The target is a Roadblock/LAMTOR2 domain-containing protein from Thermofilum.

Target sequence: MSAPEIVEEFVVDADSLREKLMKMGVNSIVIAKNDEIKYKYPRDFNAEELVYKVKTLLYLLGQENQSFFVKPSNEVIFVFRADDALVIFAGDLDEKFEEEYSFVARLFLSEIA

Starting binder: MFSFLKKLFEKKGVFFVLKKEAKKIKKKGKKSIMRKVGVFDDIEVLNAYLDDDGNSVSFLLKKGDKYYRIVFFLNDENKVIRVRLLKLN

The predicted pose of the binder on its target:
């Protein structure tokens, strides 16, 4: 019988989650809930414009997926949605991290809400 | 990253249900998790309790022949600030 082994451990707060995302190529973060911006990074970022663009894309595409990537320009945008909330990461994203981005997005949302 | 969590919680919603239950247990100080395990998940929650230090909530989990303990550490504002997953065998 082996002793208990810690196989995974992580800190859950907005700063820690943001730093983890930045190491994964995320430059900008927006979390909107009930049509209100609940979190944005950087602080001077035009989060409202990004949310509007993403909502327009969702409407036009009829997208039902909980998460997806969009490449409107040089940056890649990751979108995660749940109920009345929208989480957006933008930057030099790697699509192979889709599951990680999704998990962190949901975790980040649960921290803010 | 999160490789063990992803293997353990193949249905990602289970983690977030446990996180929510941890907040309830810390807030009310009672064991309150009741779920039908095996309908939507192959994980059994064997026990759920506030740890002796009063600052974390643990769930004892069984998946197949493996046992795990997931610990949610909470601050004074009832926010989860750290998660630890242990493999028991």
């Amino acid at each position: 019988m082996s002793a208990p082994e810690i196989v995974e451990e992580f800190v859950v707060d907005a700063d820690s989650l943001r730093e983890k995302l930045m190491k994964m190529g995320v430059n900008s973060i927006v979390i909107a809930k009930n049509d209100e911006i609940k979190y944005k990074y950087p602080r001077d970022f035009n989060a409202e414009e990004l949310v509007y663009k993403v909502k327009t894309l969702l409407y036009l595409l009829g997208q039902e997926n909980q998460s997806f990537f969009v490449k409107p320009s040089n940056e890649v945008i990751f979108v995660f949605r749940a109920d009345d909330a929208l989480v957006i990461f933008a930057g030099d994203l790697d699509e192979k991290f889709e599951e990680e981005y999704s998990f962190v997005a949901r975790l980040f949302l649960s921290e803010i809400a | 990253m999160f490789s063990f969590l992803k293997k353990l919680f193949e249905k990602k919603g289970v983690f977030f249900v446990l996180k929510k239950e941890a907040k309830k247990i810390k807030k009310k100080g009672k064991k309150s998790i009741m779920r039908k395990v095996g309908v939507f998940d192959d994980i059994e929650v064997l026990n759920a309790y506030l740890d002796d230090d009063g600052n974390s909530v643990s769930f004892l989990l069984k998946k197949g022949d493996k046992y795990y303990r997931i610990v949610f550490f909470l601050n004074d504002e009832n926010k989860v600030i750290r998660v630890r997953l242990l493999k028991l065998n």

All structures and binding effects described here are predicted by computer; none is measured in a laboratory.

What happens if the binder changes phenylalanine 2 to tryptophan and leucine 85 to histidine? Phe2 nestles among target Phe10, Lys20, Phe103 and Val104, while Leu85 pairs its backbone with target Val7 and Glu8. The variant scores far below the starting design. The model cannot place it reliably; extra bulk at 2 or polarity at 85 may be responsible.

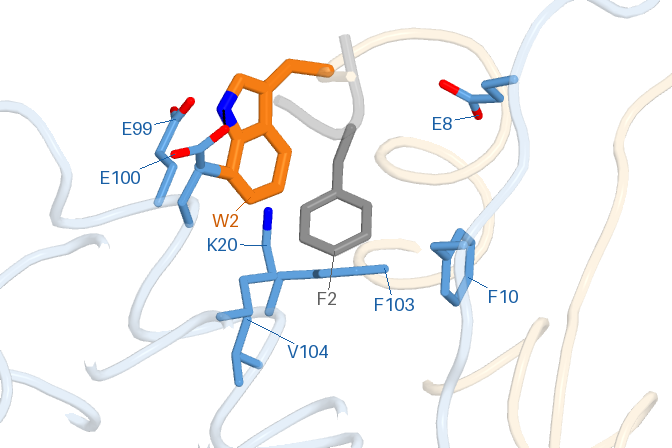
Phenylalanine 2 (old, gray) to tryptophan (new, orange), with target residues including Phe10 and Phe103 in blue. Dashes in these pictures mark polar contacts in a single prediction; only those that persist from model to model count as bonds in the text.

What about phenylalanine 2 to isoleucine, with arginine 84 to lysine? Binder Arg84 forms a salt bridge with target Glu9. The pair is predicted to be harmful. That bridge disappears, and the smaller Ile2 misses target Lys20 and Val104, so either loss could matter.

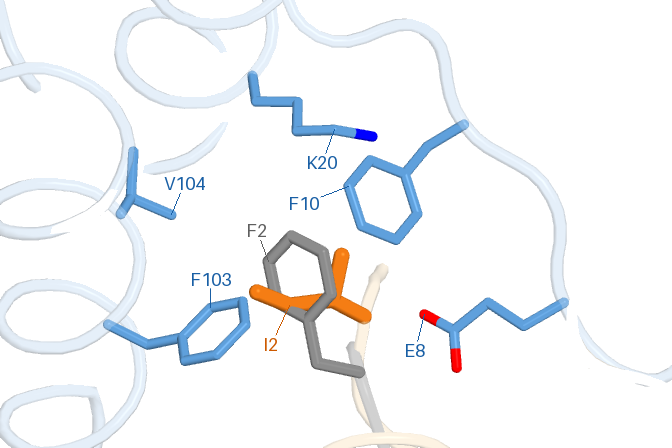
Phenylalanine 2 to isoleucine, with target Phe10, Lys20, Phe103 and Val104.

How does the binder's second helix take phenylalanine 16 to aspartate and lysine 19 to arginine? Phe16 lies against target Phe103, Arg106 and Leu107; Lys19 hydrogen-bonds to target Ser110. By the model, binding becomes far less likely. No dependable complex emerges, plausibly because burying a charge against hydrophobic side chains is costly.

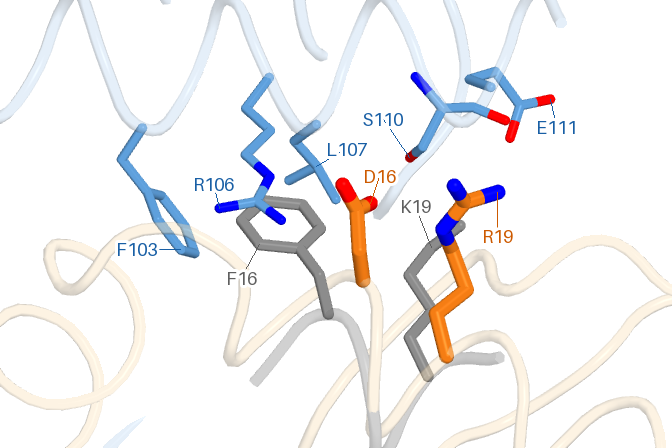
Phenylalanine 16 to aspartate and lysine 19 to arginine, overlaid on the earlier pose beside target Phe103, Leu107 and Ser110.

And arginine 82 to proline with arginine 84 to threonine? Both binder arginines form salt bridges with target Glu9. This round scores far below the parent sequence, the best design so far. Its placement is uncertain, but both positive charges are gone, and proline may distort the strand that pairs with the target.

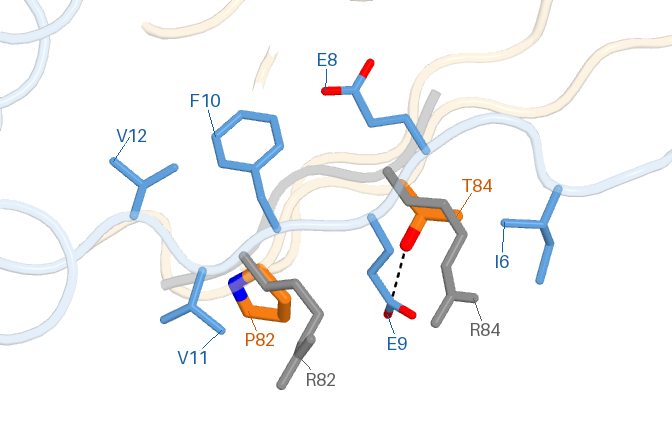
Arginine 82 to proline and arginine 84 to threonine, with target Ile6, Glu9 and Val11.

What follows from leucine 5 to arginine and valine 80 to isoleucine? Binder Leu5 contacts target Glu8, Phe10 and Phe103, whereas Val80 only grazes target Val12 and Glu111. The model finds this variant less likely to bind. The binder shifts, Ile80 meets target Leu107, and Arg5 finds no lasting partner, suggesting that charge suits this aromatic patch poorly.

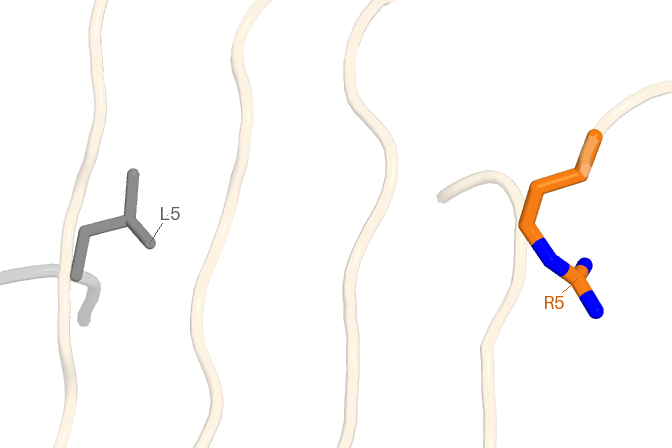
Leucine 5 to arginine, with the old binder overlaid on the new pose and no target residue near enough to draw.

How do leucine 5 to isoleucine and lysine 6 to leucine fare? Binder Lys6 touches target Glu99 and forms a salt bridge with Glu100. Together they are predicted to be helpful, and both enter the parent sequence. Ile5 keeps leucine's contacts, while Leu6 gives up the bridge but lies against target Glu99, Glu100 and Phe103. Fuller hydrophobic cover of that ring may outweigh the lost charge pair.

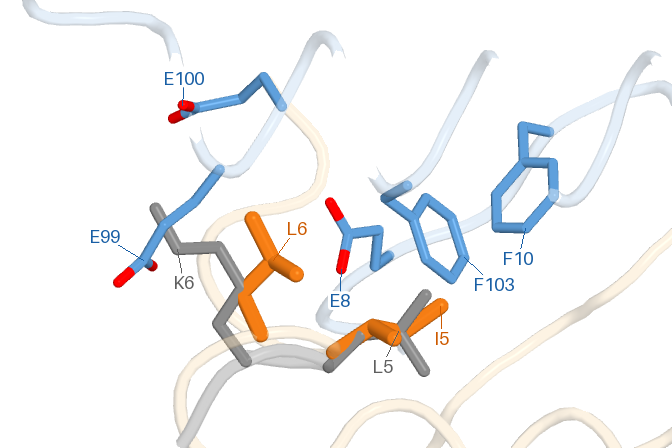
Leucine 5 to isoleucine and lysine 6 to leucine, with target Phe10, Glu100 and Phe103.

What would you expect from lysine 12 to glutamine and lysine 36 to isoleucine? Binder Lys12 brushes target Glu99, Phe103 and Arg106; Lys36 has no regular partner on the target. The result scores far below the new parent sequence. The model settles on no clear arrangement, and these sparse contacts do not explain why.

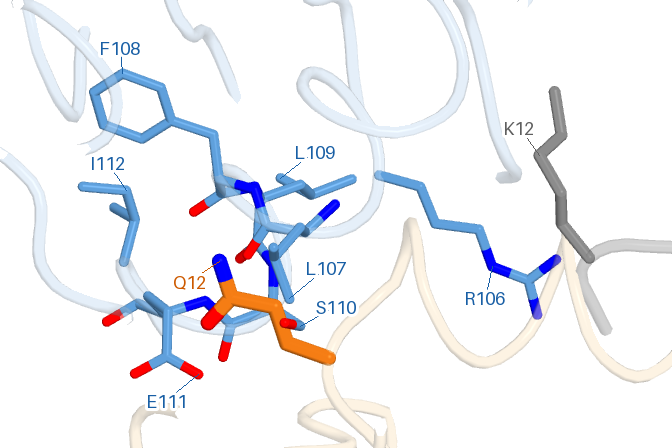
Lysine 12 to glutamine, overlaid on the earlier pose, with target Arg106 through Ile112.

What comes of isoleucine 5 to phenylalanine with valine 83 to isoleucine? Binder Ile5 touches target Glu8, Phe10 and Phe103, and Val83 pairs its backbone with target Phe10. The predicted effect is harmful. Ile83 adds contact with target Val12, but Phe5 loses target Phe103, which may be the more valuable partner.

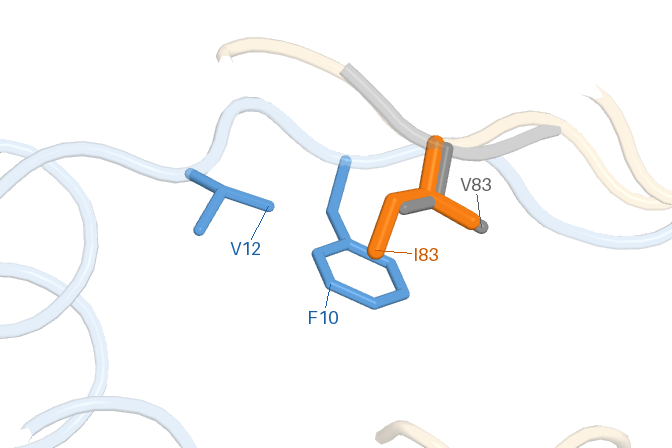
Valine 83 to isoleucine, with target Phe10 and Val12.

How does phenylalanine 2 to isoleucine do alongside lysine 87 to arginine? Binder Phe2 occupies the patch around target Phe10 and Phe103; Lys87 holds target Glu5 through backbone and charge. By the model, this variant is far less likely to bind. Arg87 keeps those links, but Ile2 merely skims target Glu100, and binder Ser3 loses its hydrogen bond to target Glu8. The missing ring is the likelier cause.

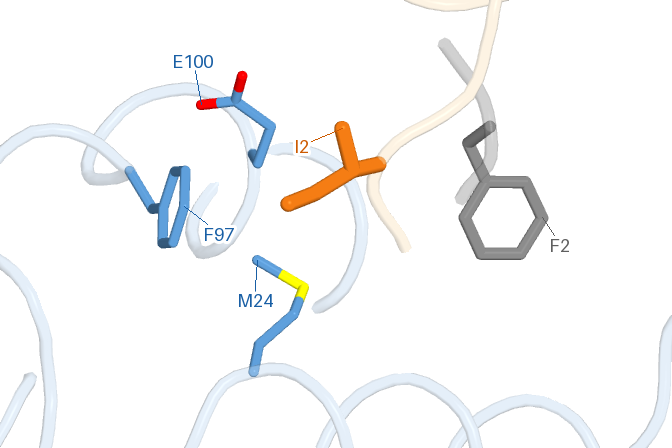
Phenylalanine 2 to isoleucine, with the old binder overlaid on the new pose near target Met24, Phe97 and Glu100.

What if the binder changes phenylalanine 16 to tyrosine and valine 83 to lysine? Phe16 rests on target Phe103, Arg106 and Leu107, and Val83 on target Phe10. The substitutions are predicted to be very harmful. No trustworthy pose results, perhaps because both put polar groups into hydrophobic packing.

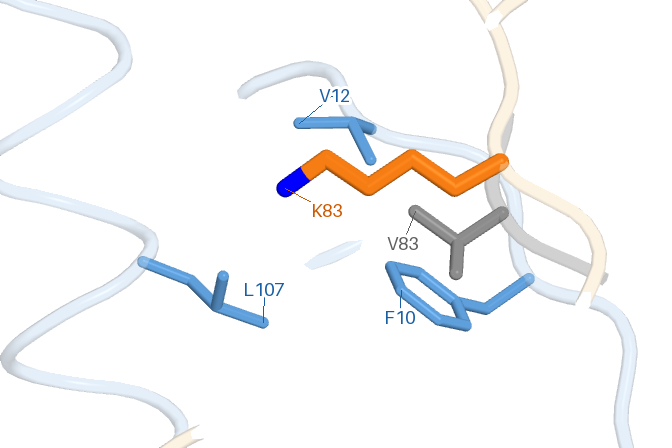
Valine 83 to lysine, with target Phe10, Val12 and Leu107.

Where do isoleucine 5 to arginine and leucine 6 to methionine lead? Both original binder residues help cover target Phe103. The variant scores far below the parent sequence. The binder moves, Arg5 again lacks a stable contact, and Met6 retains only target Glu99. Binder Phe2 and Ser3 lose their hydrogen bonds to target Glu8, suggesting that hydrophobic packing positions this whole segment.

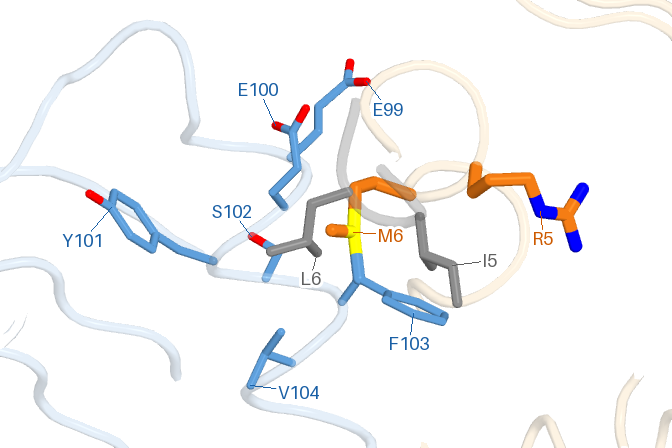
Isoleucine 5 to arginine and leucine 6 to methionine, with the old binder overlaid on the new pose near target Glu99 through Val104.

What about lysine 12 to glutamine, now with lysine 19 to methionine? Binder Lys12 only skirts the target helix, while Lys19 touches target Leu107, hydrogen-bonds to Ser110 and here forms a salt bridge with Glu111. This round scores far above the parent sequence and replaces it. Gln12 hydrogen-bonds to the backbone of target Glu99 and Phe103 and leans on the latter. Met19 rests against target Glu111, which gains bonds to binder Lys23 and Val80, and binder Lys79 bonds to the backbone of target Ser110. This network probably explains the gain, though neither substitution earns credit alone: Gln12 also appeared in a pair that scored poorly.

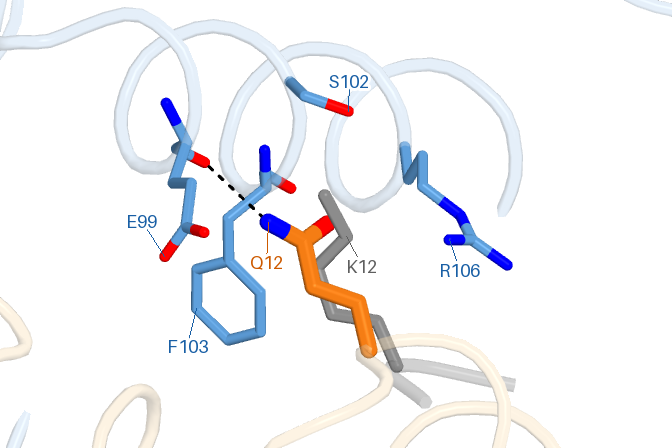
Lysine 12 to glutamine, with target Glu99, Ser102, Phe103 and Arg106.

How does the model judge valine 80 to isoleucine with arginine 84 to glutamate? Binder Val80 now contacts target Glu111, and Arg84 still bridges to target Glu9. The pair is predicted to be harmless, without advantage, and is not kept. Ile80 preserves valine's contacts, while Glu84 sets a like charge beside target Glu9, so that bridge seems dispensable in this parent sequence.

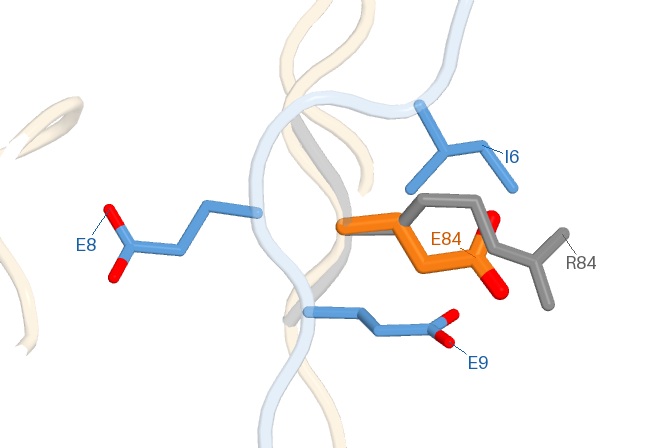
Arginine 84 to glutamate, with target Ile6, Glu8 and Glu9.

And aspartate 42 to glycine with valine 83 to isoleucine? Binder Asp42 makes no lasting target contact; Val83 adjoins target Phe10. The variant scores about level with the parent sequence, which stays. Ile83 again reaches target Val12, hinting that its earlier setback owed more to binder Phe5.

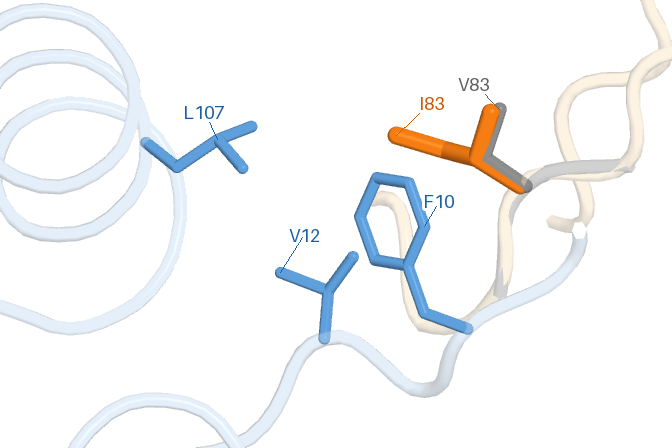
Valine 83 to isoleucine, with target Phe10, Val12 and Leu107.

What do glycine 13 to aspartate and isoleucine 43 to valine bring? Binder Gly13 scarcely reaches target Arg106, and Ile43 has no consistent target partner. By the model, binding is about as likely as before, and neither is retained. Asp13 forms a salt bridge with target Arg106, whose benefit may be offset by the cost of shedding water.

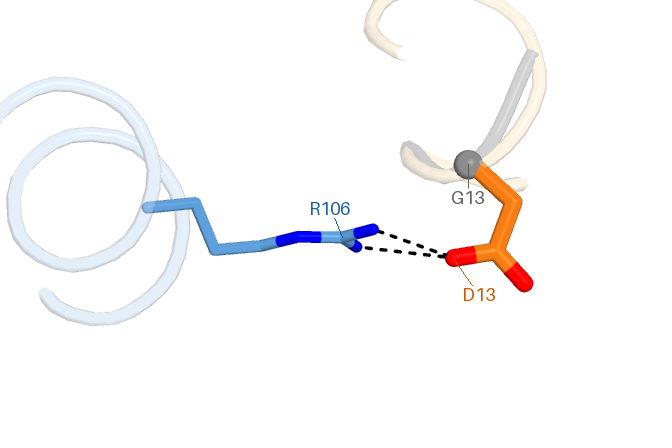
Glycine 13 to aspartate, with target Arg106.

What happens with phenylalanine 15 to serine and leucine 85 to phenylalanine? Binder Phe15 presses against target Phe103, and Leu85 against target Val7. The combination is predicted to be very harmful. Phe85 maintains the strand pairing, but Ser15 hardly reaches target Phe103, and binder Met19, Lys23 and Lys79 lose contacts with target Glu111 or Ser110. Removing the ring probably loosens the binder's second helix.

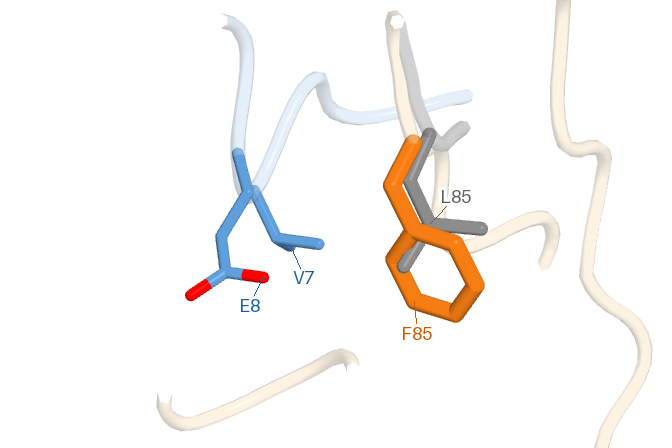
Leucine 85 to phenylalanine, with target Val7 and Glu8.

The best design overall carries leucine 5 to isoleucine, lysine 6 to leucine, lysine 12 to glutamine and lysine 19 to methionine. It scores far above the start, with a confidently predicted interface.

Final binder: MFSFILKLFEKQGVFFVLMKEAKKIKKKGKKSIMRKVGVFDDIEVLNAYLDDDGNSVSFLLKKGDKYYRIVFFLNDENKVIRVRLLKLN

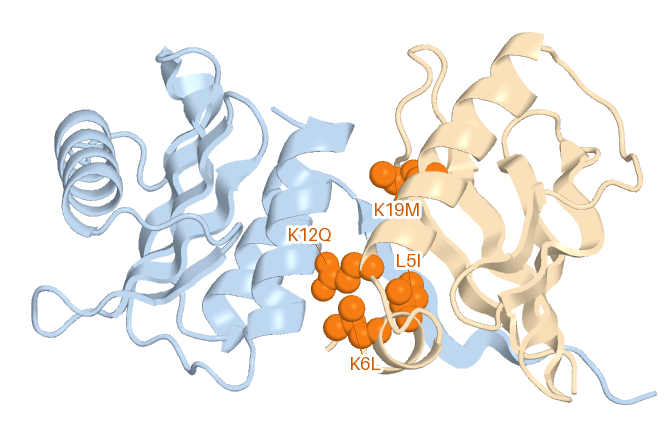
The final complex, with the target pale blue, the binder pale orange and the substituted side chains as orange spheres.

So what does this target want? The predictions favor a binder strand, residues 81 to 87, paired backbone to backbone with target Glu5 through Val12, with valine or isoleucine at 83. They also favor hydrophobic cover for target Phe10 and Phe103: phenylalanines at binder positions 2, 15 and 16, and branched aliphatic side chains at 5 and 6, with the backbone of residues 2 to 5 bonding to target Glu8. Along the target helix, they prefer binder Gln12 together with Met19.

Because every substitution came with a partner, the warnings are inferences. The predictions argue against charge at binder positions 5, 16 and 83, proline in the pairing strand, and replacement of those phenylalanines, even by other aromatics. Individual salt bridges at binder positions 13 and 84 appear to matter less than keeping that packing intact.